# Nanobody design review: a GntR family regulator

The surface covered by this nanobody is mostly helical, with a short loop near the target's N-terminus, and it mixes hydrophobic side chains with charged ones. The target is a GntR family transcriptional regulator from Bacillales, possibly a single domain of it.

Target sequence: MKVNLNDQIPIFIQIADMIKDAVVEGGIKEGEQIPSTTELSDFYSINRATAQKGVGILVDEGIVEKRRGIGVFVAPEARSKLLKDRMEDFSKTYIQSLVEEAKRLEMSKEELLKRVSEHYEDY

Starting design: QWQLVESGGGLVQAGGSLRLSCTASGFIVSEADTGWYRQTAGNEREWVAFILGRSSTYYADSVKGRFTISRDNAKNTVYLQMNSLKPEDTAVYYCAALNRLLRRLSWGQGTPVTVSS

This is the structural model for those sequences.
Amino acid sequence: MKVNLNDQIPIFIQIADMIKDAVVEGGIKEGEQIPSTTELSDFYSINRATAQKGVGILVDEGIVEKRRGIGVFVAPEARSKLLKDRMEDFSKTYIQSLVEEAKRLEMSKEELLKRVSEHYEDY
Amino acid sequence: QWQLVESGGGLVQAGGSLRLSCTASGFIVSEADTGWYRQTAGNEREWVAFILGRSSTYYADSVKGRFTISRDNAKNTVYLQMNSLKPEDTAVYYCAALNRLLRRLSWGQGTPVTVSS
């Protein structure tokens, strides 16, 4: 049971994020059906309305599509869309802070790029 | 260094209205999930409302229909319009922003709201 949900973040956001993670990691493929709101409710021990809100985020963002009377399915190109969104978030979360700190340290652009290149190769 | 500054709290009579503001710096509010929490004495912070980066809005059941969250992208500001206020809405209201990559909330300092009967 996935019980280490963050108490501070709304549960329906966390449910949506877990499904996105599964899509990005290949656990649910494009065109496959995601768990039903009943299955999500039972698995995470949450009420159905909360599971419905989580699925609603995925529909609104175009990650899944409802097929009436059948279920909810991962949309075409959902994984590439998620990866593109995460790459933009990467820049705002990591790169902006990196550049701001480098400038505070009076580090040149060339020195910053050299350090990034070296770390990339270490891993 | 995501920073959030709340304003607009105060004293209001039951049935009244207040509008809270949260101005962000260090990030663009339209590219984050931003919202409001509240805390009463002796209790944990309670989620109130969120506006997602793609403008979808979500509310706690206790405030649905009375509170409206909105965003002004030009001012990098998120608002909470609180109508039909009840004494139970008395709390310190916190602006919060979710970094979904890190799965981490950033918090403002809080703005107190008192609803008198």

Numbering is sequential along each chain. The binder's framework and CDR2 cover target Q8, P10, F12, I13 and I57, while CDR3 reaches target I9, the acidic D17 and D21, and a helical patch of D89, F90, T93 and Y94.

All structures and effects on binding are computed predictions, not measurements. Each candidate is made from the running best, initially the starting design, and only mutations from an improved candidate carry forward.

## 1. Y59→K and L105→Q

Binder Y59 grazes target K53, and binder L105 rests on target Q8 and I9. The variant with Y59→K and L105→Q shows poorer predicted binding.

K59 remains marginal, while Q105 keeps the packing and adds a hydrogen bond to the target's Q8 backbone. Glutamine may suit target I9 less well, or the new lysine may repel target K53, but the effects cannot be separated.

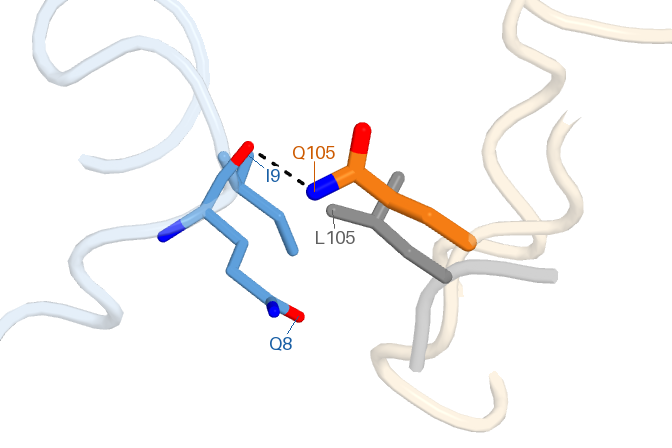
L105→Q beside target Q8 and I9, with the old side chain in gray, the new in orange and target residues in blue. Throughout, dashed lines are the polar contacts of just the one model drawn; the description keeps to bonds found in a majority of the models.

## 2. R54→N and L102→F

Binder R54 touches target E61 and forms a salt bridge with D85, close to the positive K81. Binder L102 lies against target T93 and Y94. The call for R54→N with L102→F is that predicted binding is down.

N54 hardly reaches the target, and F102 keeps the leucine's partners. The lost salt bridge or the bulkier ring could be responsible.

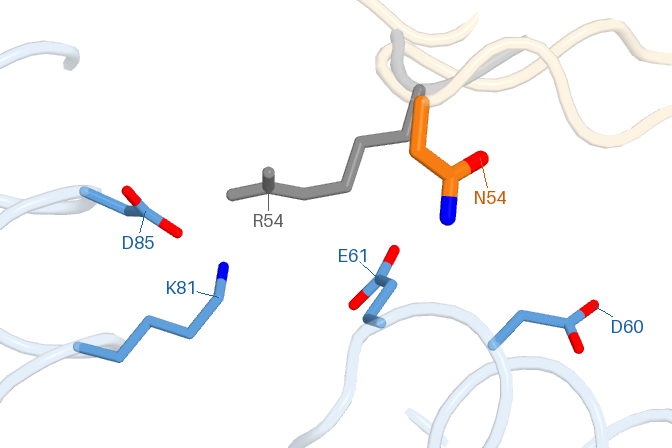
R54→N with target D60, E61, K81 and D85.

## 3. R100→L and L101→V

In CDR3, R100 pairs with target D17 near K20, and L101 covers target D89, F90, T93 and Y94. In silico, affinity with R100→L and L101→V declines sharply relative to the running best.

No reliable pose emerges. Removing a salt bridge while shortening its hydrophobic neighbor plausibly leaves the loop poorly anchored.

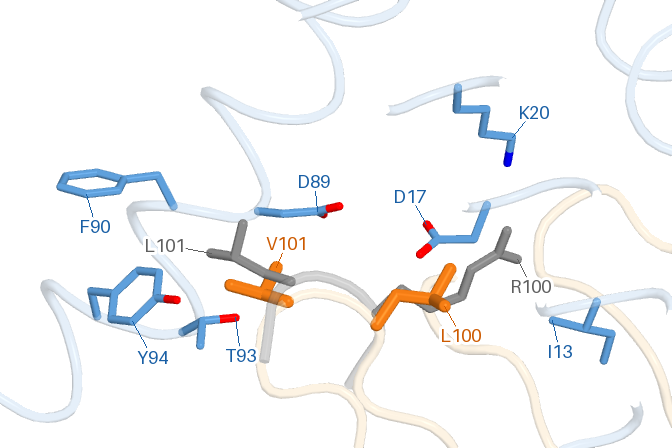
R100→L and L101→V with target I13, D17, K20, D89, F90, T93 and Y94.

## 4. L52→F and L105→S

Binder L52 contacts target I57, and binder L105 contacts target Q8 and I9. With L52→F and L105→S, the nanobody is expected to bind the target much worse.

Its placement is uncertain. Phenylalanine may crowd CDR2, or serine may be too small and polar to cover the target loop.

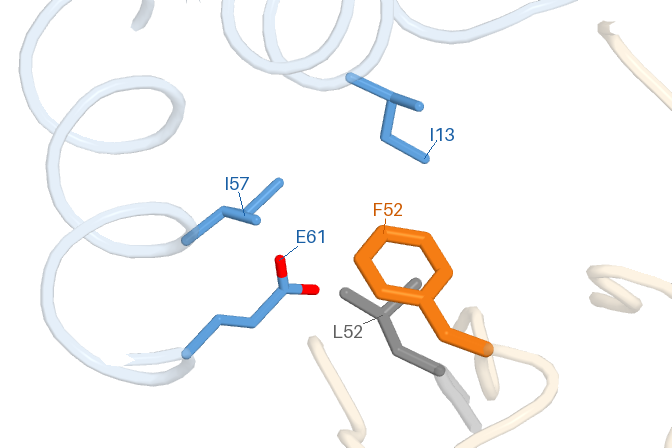
L52→F near target I13, I57 and E61.

## 5. Y58→D and L98→I

Binder Y58 sits against target F12 and I57, and binder L98 against target I9 and I13. After Y58→D and L98→I, the binder is predicted to bind more loosely.

The new contacts cannot be read with confidence. Aspartate is the likelier cause, since it substitutes a charge for a ring on a hydrophobic patch near target D60.

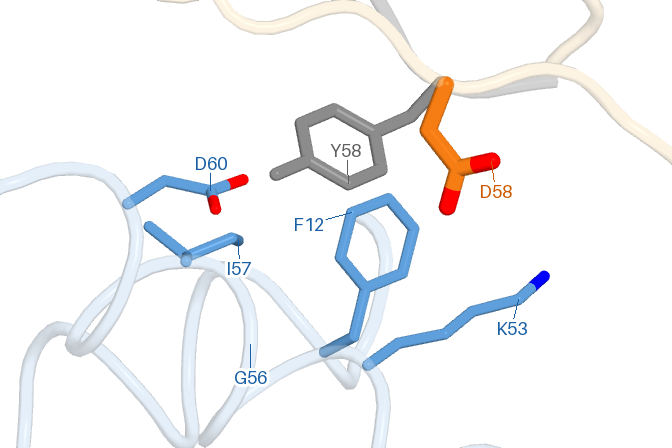
Y58→D with target F12, K53, G56, I57 and D60.

## 6. R54→S and Y58→D

Both sites lie in CDR2, where R54 bridges to target D85 and Y58 covers target F12 and I57. The variant with R54→S and Y58→D shows far poorer predicted binding.

There is no dependable pose, but giving up a salt bridge and aromatic packing together could release this loop.

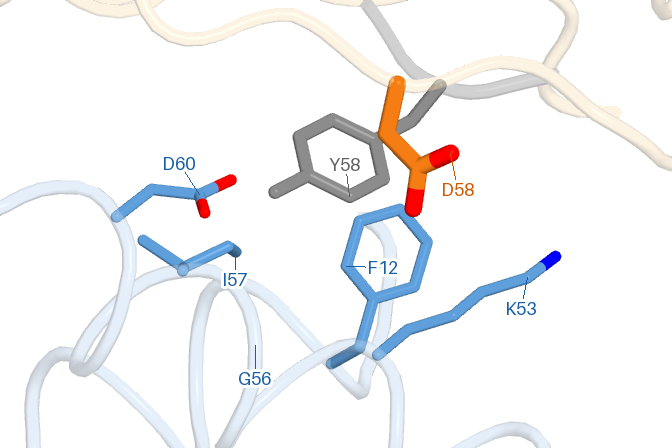
Y58→D among target F12, K53, G56, I57 and D60.

## 7. E31→W and R100→Y

Binder E31, in CDR1, forms a salt bridge with target K92, as binder R100 does with target D17. For E31→W with R100→Y, the computed call is that binding is down steeply.

The binder cannot be placed reliably. Large rings may fit badly at one or both of these charged sites.

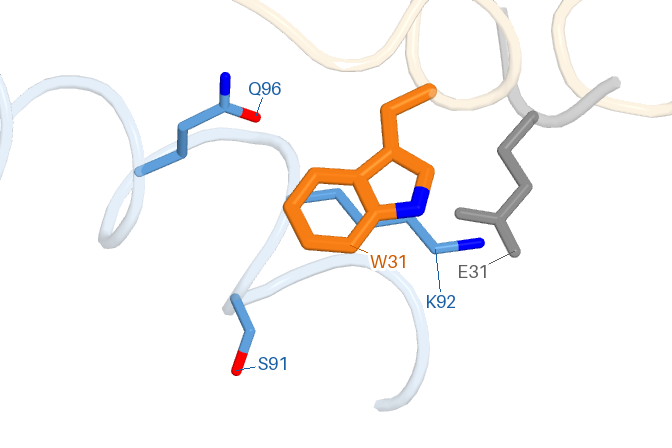
E31→W near target S91, K92 and Q96.

## 8. R54→Y and Y58→F

Binder R54 meets target E61 and D85, while binder Y58 meets target F12 and I57. In silico, affinity with R54→Y and Y58→F is on par with the running best.

Y54 still touches target E61 and hydrogen-bonds to D85, and F58 preserves the ring's packing. This suggests that neither the charge at 54 nor the hydroxyl at 58 is essential.

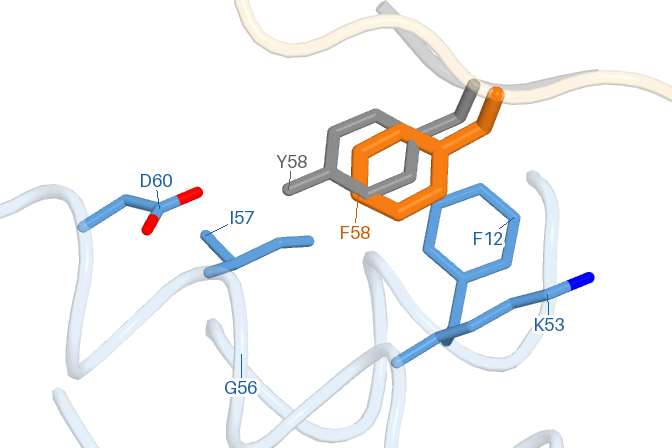
Y58→F with target F12, K53, G56, I57 and D60.

## 9. Y58→D and N99→D

Binder Y58 leans on target F12 and I57, and N99 in CDR3 hydrogen-bonds to target T93. The variant carrying Y58→D and N99→D is predicted to bind the target much worse.

No trustworthy pose results. Besides removing the ring, the mutations add negative charges that acidic parts of the target may repel.

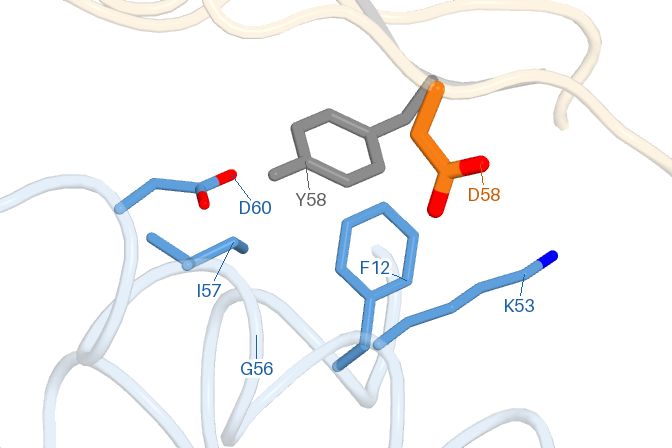
Y58→D beside target F12, K53, G56, I57 and D60.

## 10. L101→Y

Binder L101 occupies the patch formed by target D89, F90, T93 and Y94. After L101→Y, the binder is expected to bind tighter, and this becomes the running best.

Y101 keeps the same partners, and its larger ring probably fills the site more fully. Elsewhere, binder R100 gains contact with target I13 and binder W107 with target Q8, although binder N99 loses its hydrogen bond.

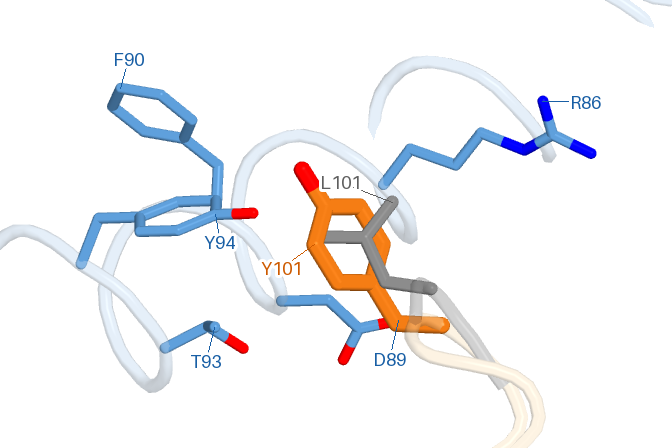
L101→Y with target R86, D89, F90, T93 and Y94.

## 11. Y58→N and Y101→L

Binder Y58 covers target F12 and I57, and binder Y101 covers the patch around target F90. The variant with Y58→N and Y101→L shows poorer modelled binding.

N58 loses target I57, and the restored L101 misses target F90. Undoing the previous gain probably explains some of the decline, and thinner packing at 58 may add to it.

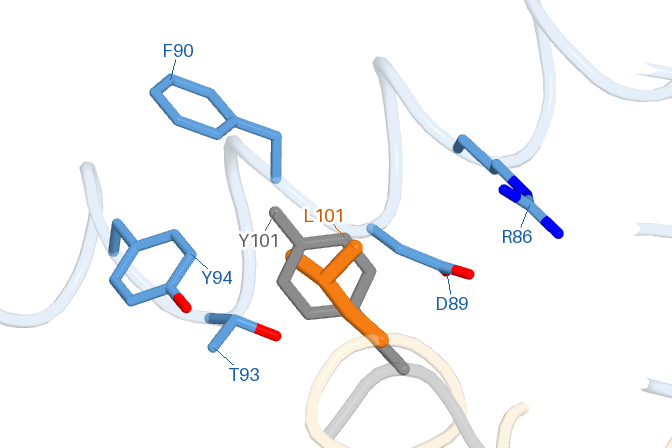
Y101→L with target R86, D89, F90, T93 and Y94.

## 12. R54→Y and Y58→I

In the running best, R54 touches target E61 near K81, and Y58 lies on target F12 and I57. The call for R54→Y with Y58→I is that predicted binding is far down.

The pose is unresolved. Because Y54 appears tolerated in candidate 8, suspicion falls on the isoleucine.

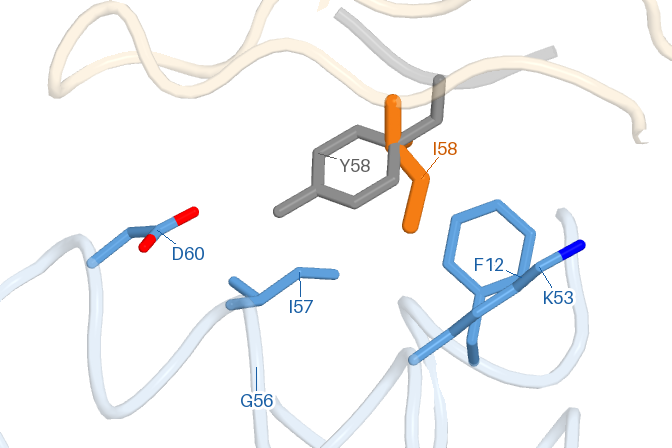
Y58→I with target F12, K53, G56, I57 and D60.

## 13. Y58→I

Here only binder Y58, the partner of target F12 and I57, is mutated. In silico, the Y58→I variant's affinity falls far below that of the running best.

I58 keeps both partners and also touches target K53, which gains a salt bridge with binder D61, so the contacts do not explain the loss. Set against the tolerated phenylalanine, the result suggests that the site needs a flat aromatic ring, and that hydrophobicity alone is insufficient.

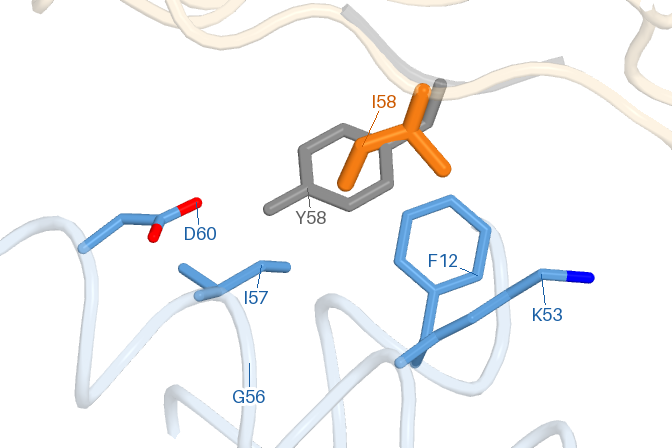
Y58→I among target F12, K53, G56, I57 and D60.

## 14. R54→N and Y101→R

Binder R54 contacts target E61, and binder Y101 contacts target D89, F90, T93 and Y94. With R54→N and Y101→R, the nanobody is predicted to bind about the same, so neither mutation is kept.

N54 makes only glancing contact. R101 forms a salt bridge with target D21, hydrogen-bonds to Y94, and lies against T93 and the like-charged R86. These polar bonds may compensate for the missing ring.

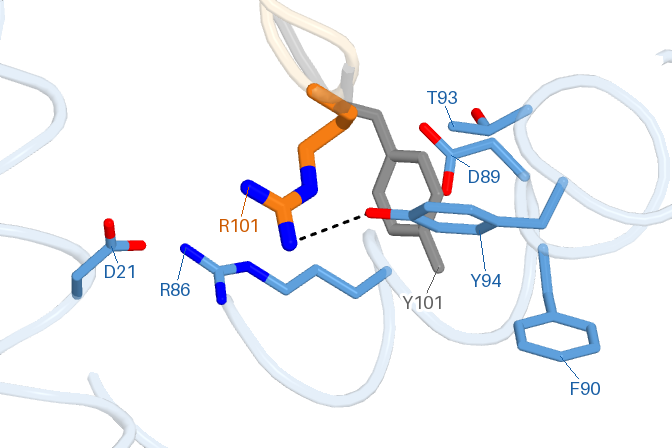
Y101→R with target D21, R86, D89, F90, T93 and Y94.

## 15. L52→F and Y101→K

Binder L52 rests on target I57, and binder Y101 on the patch around target F90. After L52→F and Y101→K, the binder is expected to bind much more loosely.

No convincing pose is found. L52→F also accompanies the large drop in candidate 4, which hints at crowding, but lysine may also fail to reproduce arginine's bonds.

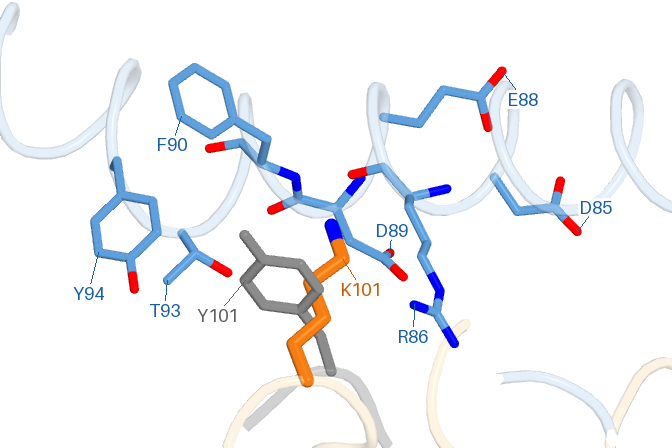
Y101→K, laid onto the earlier design's pose, with target D85, R86, E88, D89, F90, T93 and Y94.

## 16. R54→H and L98→R

Binder R54 touches target E61 near the positive K81, and binder L98 contacts target I9 and I13. The variant with R54→H and L98→R shows better predicted binding, and both mutations join the running best.

H54 lies against target D60 and E61, hydrogen-bonding to the latter. R98 keeps target I9 and takes over the salt bridge to target D17 from binder R100. Like-charge approaches to target K20 and K81 disappear, so better charge placement is a plausible reason, though neither mutation is tested alone.

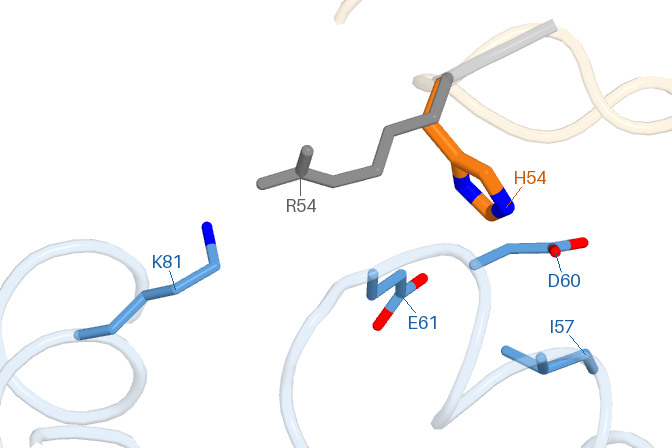
R54→H with target I57, D60, E61 and K81.

## 17. E31→N and T34→N

In CDR1, E31 lies against target K92 in a salt bridge, while T34 has no consistent target contact. For E31→N with T34→N, the computed call is that binding is up, and both carry forward.

N31 stays against target K92 with a hydrogen bond, and N34 still lacks a steady partner. Binder L52 gains target I13 and binder R100 gains target D89, while binder H54 loses target E61. A small shift in seating may help, but the contacts single out neither mutation.

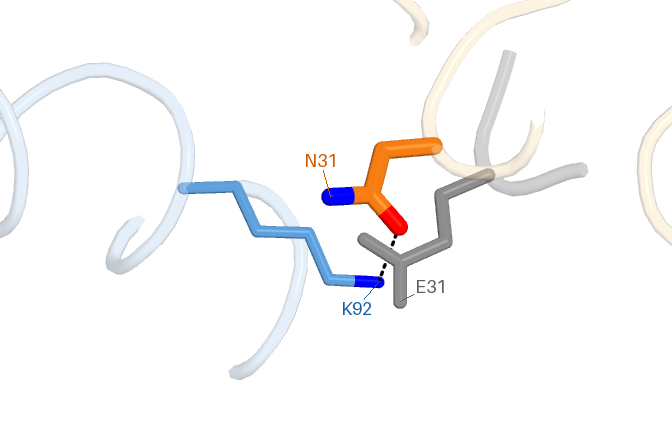
E31→N beside target K92.

## 18. N31→R

Binder N31 touches and hydrogen-bonds to target K92. In silico, the N31→R variant's affinity declines relative to the running best.

R31 leaves target K92 for salt bridges with E88 and D89. Meanwhile, binder Y59 loses a backbone hydrogen bond to target K53, and binder W107 loses target Q8. The new pairing may pull the binder away from a better overall fit.

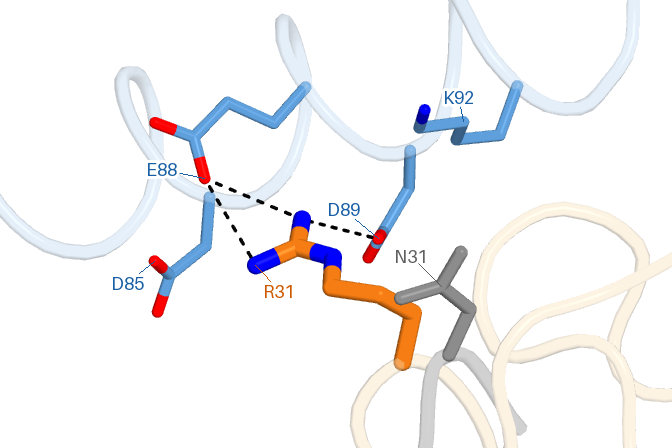
N31→R with target D85, E88, D89 and K92.

## What the target wants from a binder

Candidate 17 is the overall best, carrying E31→N, T34→N, R54→H, L98→R and L101→Y. Its interface is confidently modelled, and its predicted binding is far better than the starting design's.

Final design: QWQLVESGGGLVQAGGSLRLSCTASGFIVSNADNGWYRQTAGNEREWVAFILGHSSTYYADSVKGRFTISRDNAKNTVYLQMNSLKPEDTAVYYCAARNRYLRRLSWGQGTPVTVSS

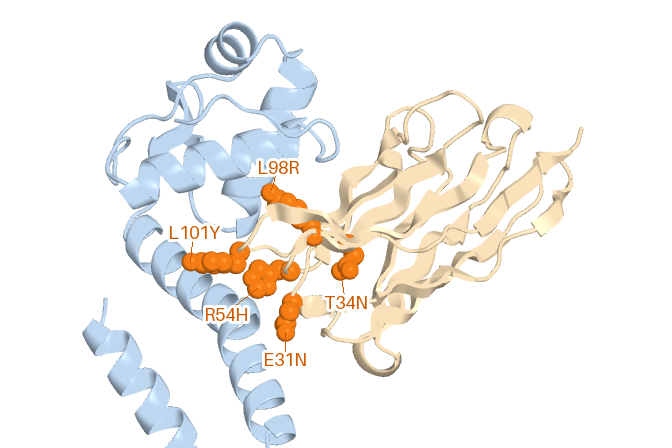
The final complex, with the target in pale blue, the binder in pale orange and side chains that differ from the start as orange spheres.

The predictions favor aromatic residues at binder positions 58 and 101, both supported by single mutations. Position 58 wants tyrosine, or apparently phenylalanine, against target F12 and I57. At 101, tyrosine outperforms leucine against target D89, F90 and Y94, and arginine may be a workable alternative.

Around these anchors, the favored design offers binder R98 and R103 to target D17 and D21. Binder W47, F50 and L52 cover the hydrophobic surface around target I13, while binder Y37, L105 and W107 hold the target loop at Q8. Of these supporting aromatics, none is varied. A compact polar residue at binder position 31 appears to suit target K92, and position 54 seems comparatively permissive.

The predictions argue against non-aromatic residues at binder position 58 and arginine at 31, despite the salt bridges it makes. Phenylalanine at 52, polar replacements at 105 and leucine or tyrosine at 100 also look unfavorable, though that evidence comes only from paired mutations.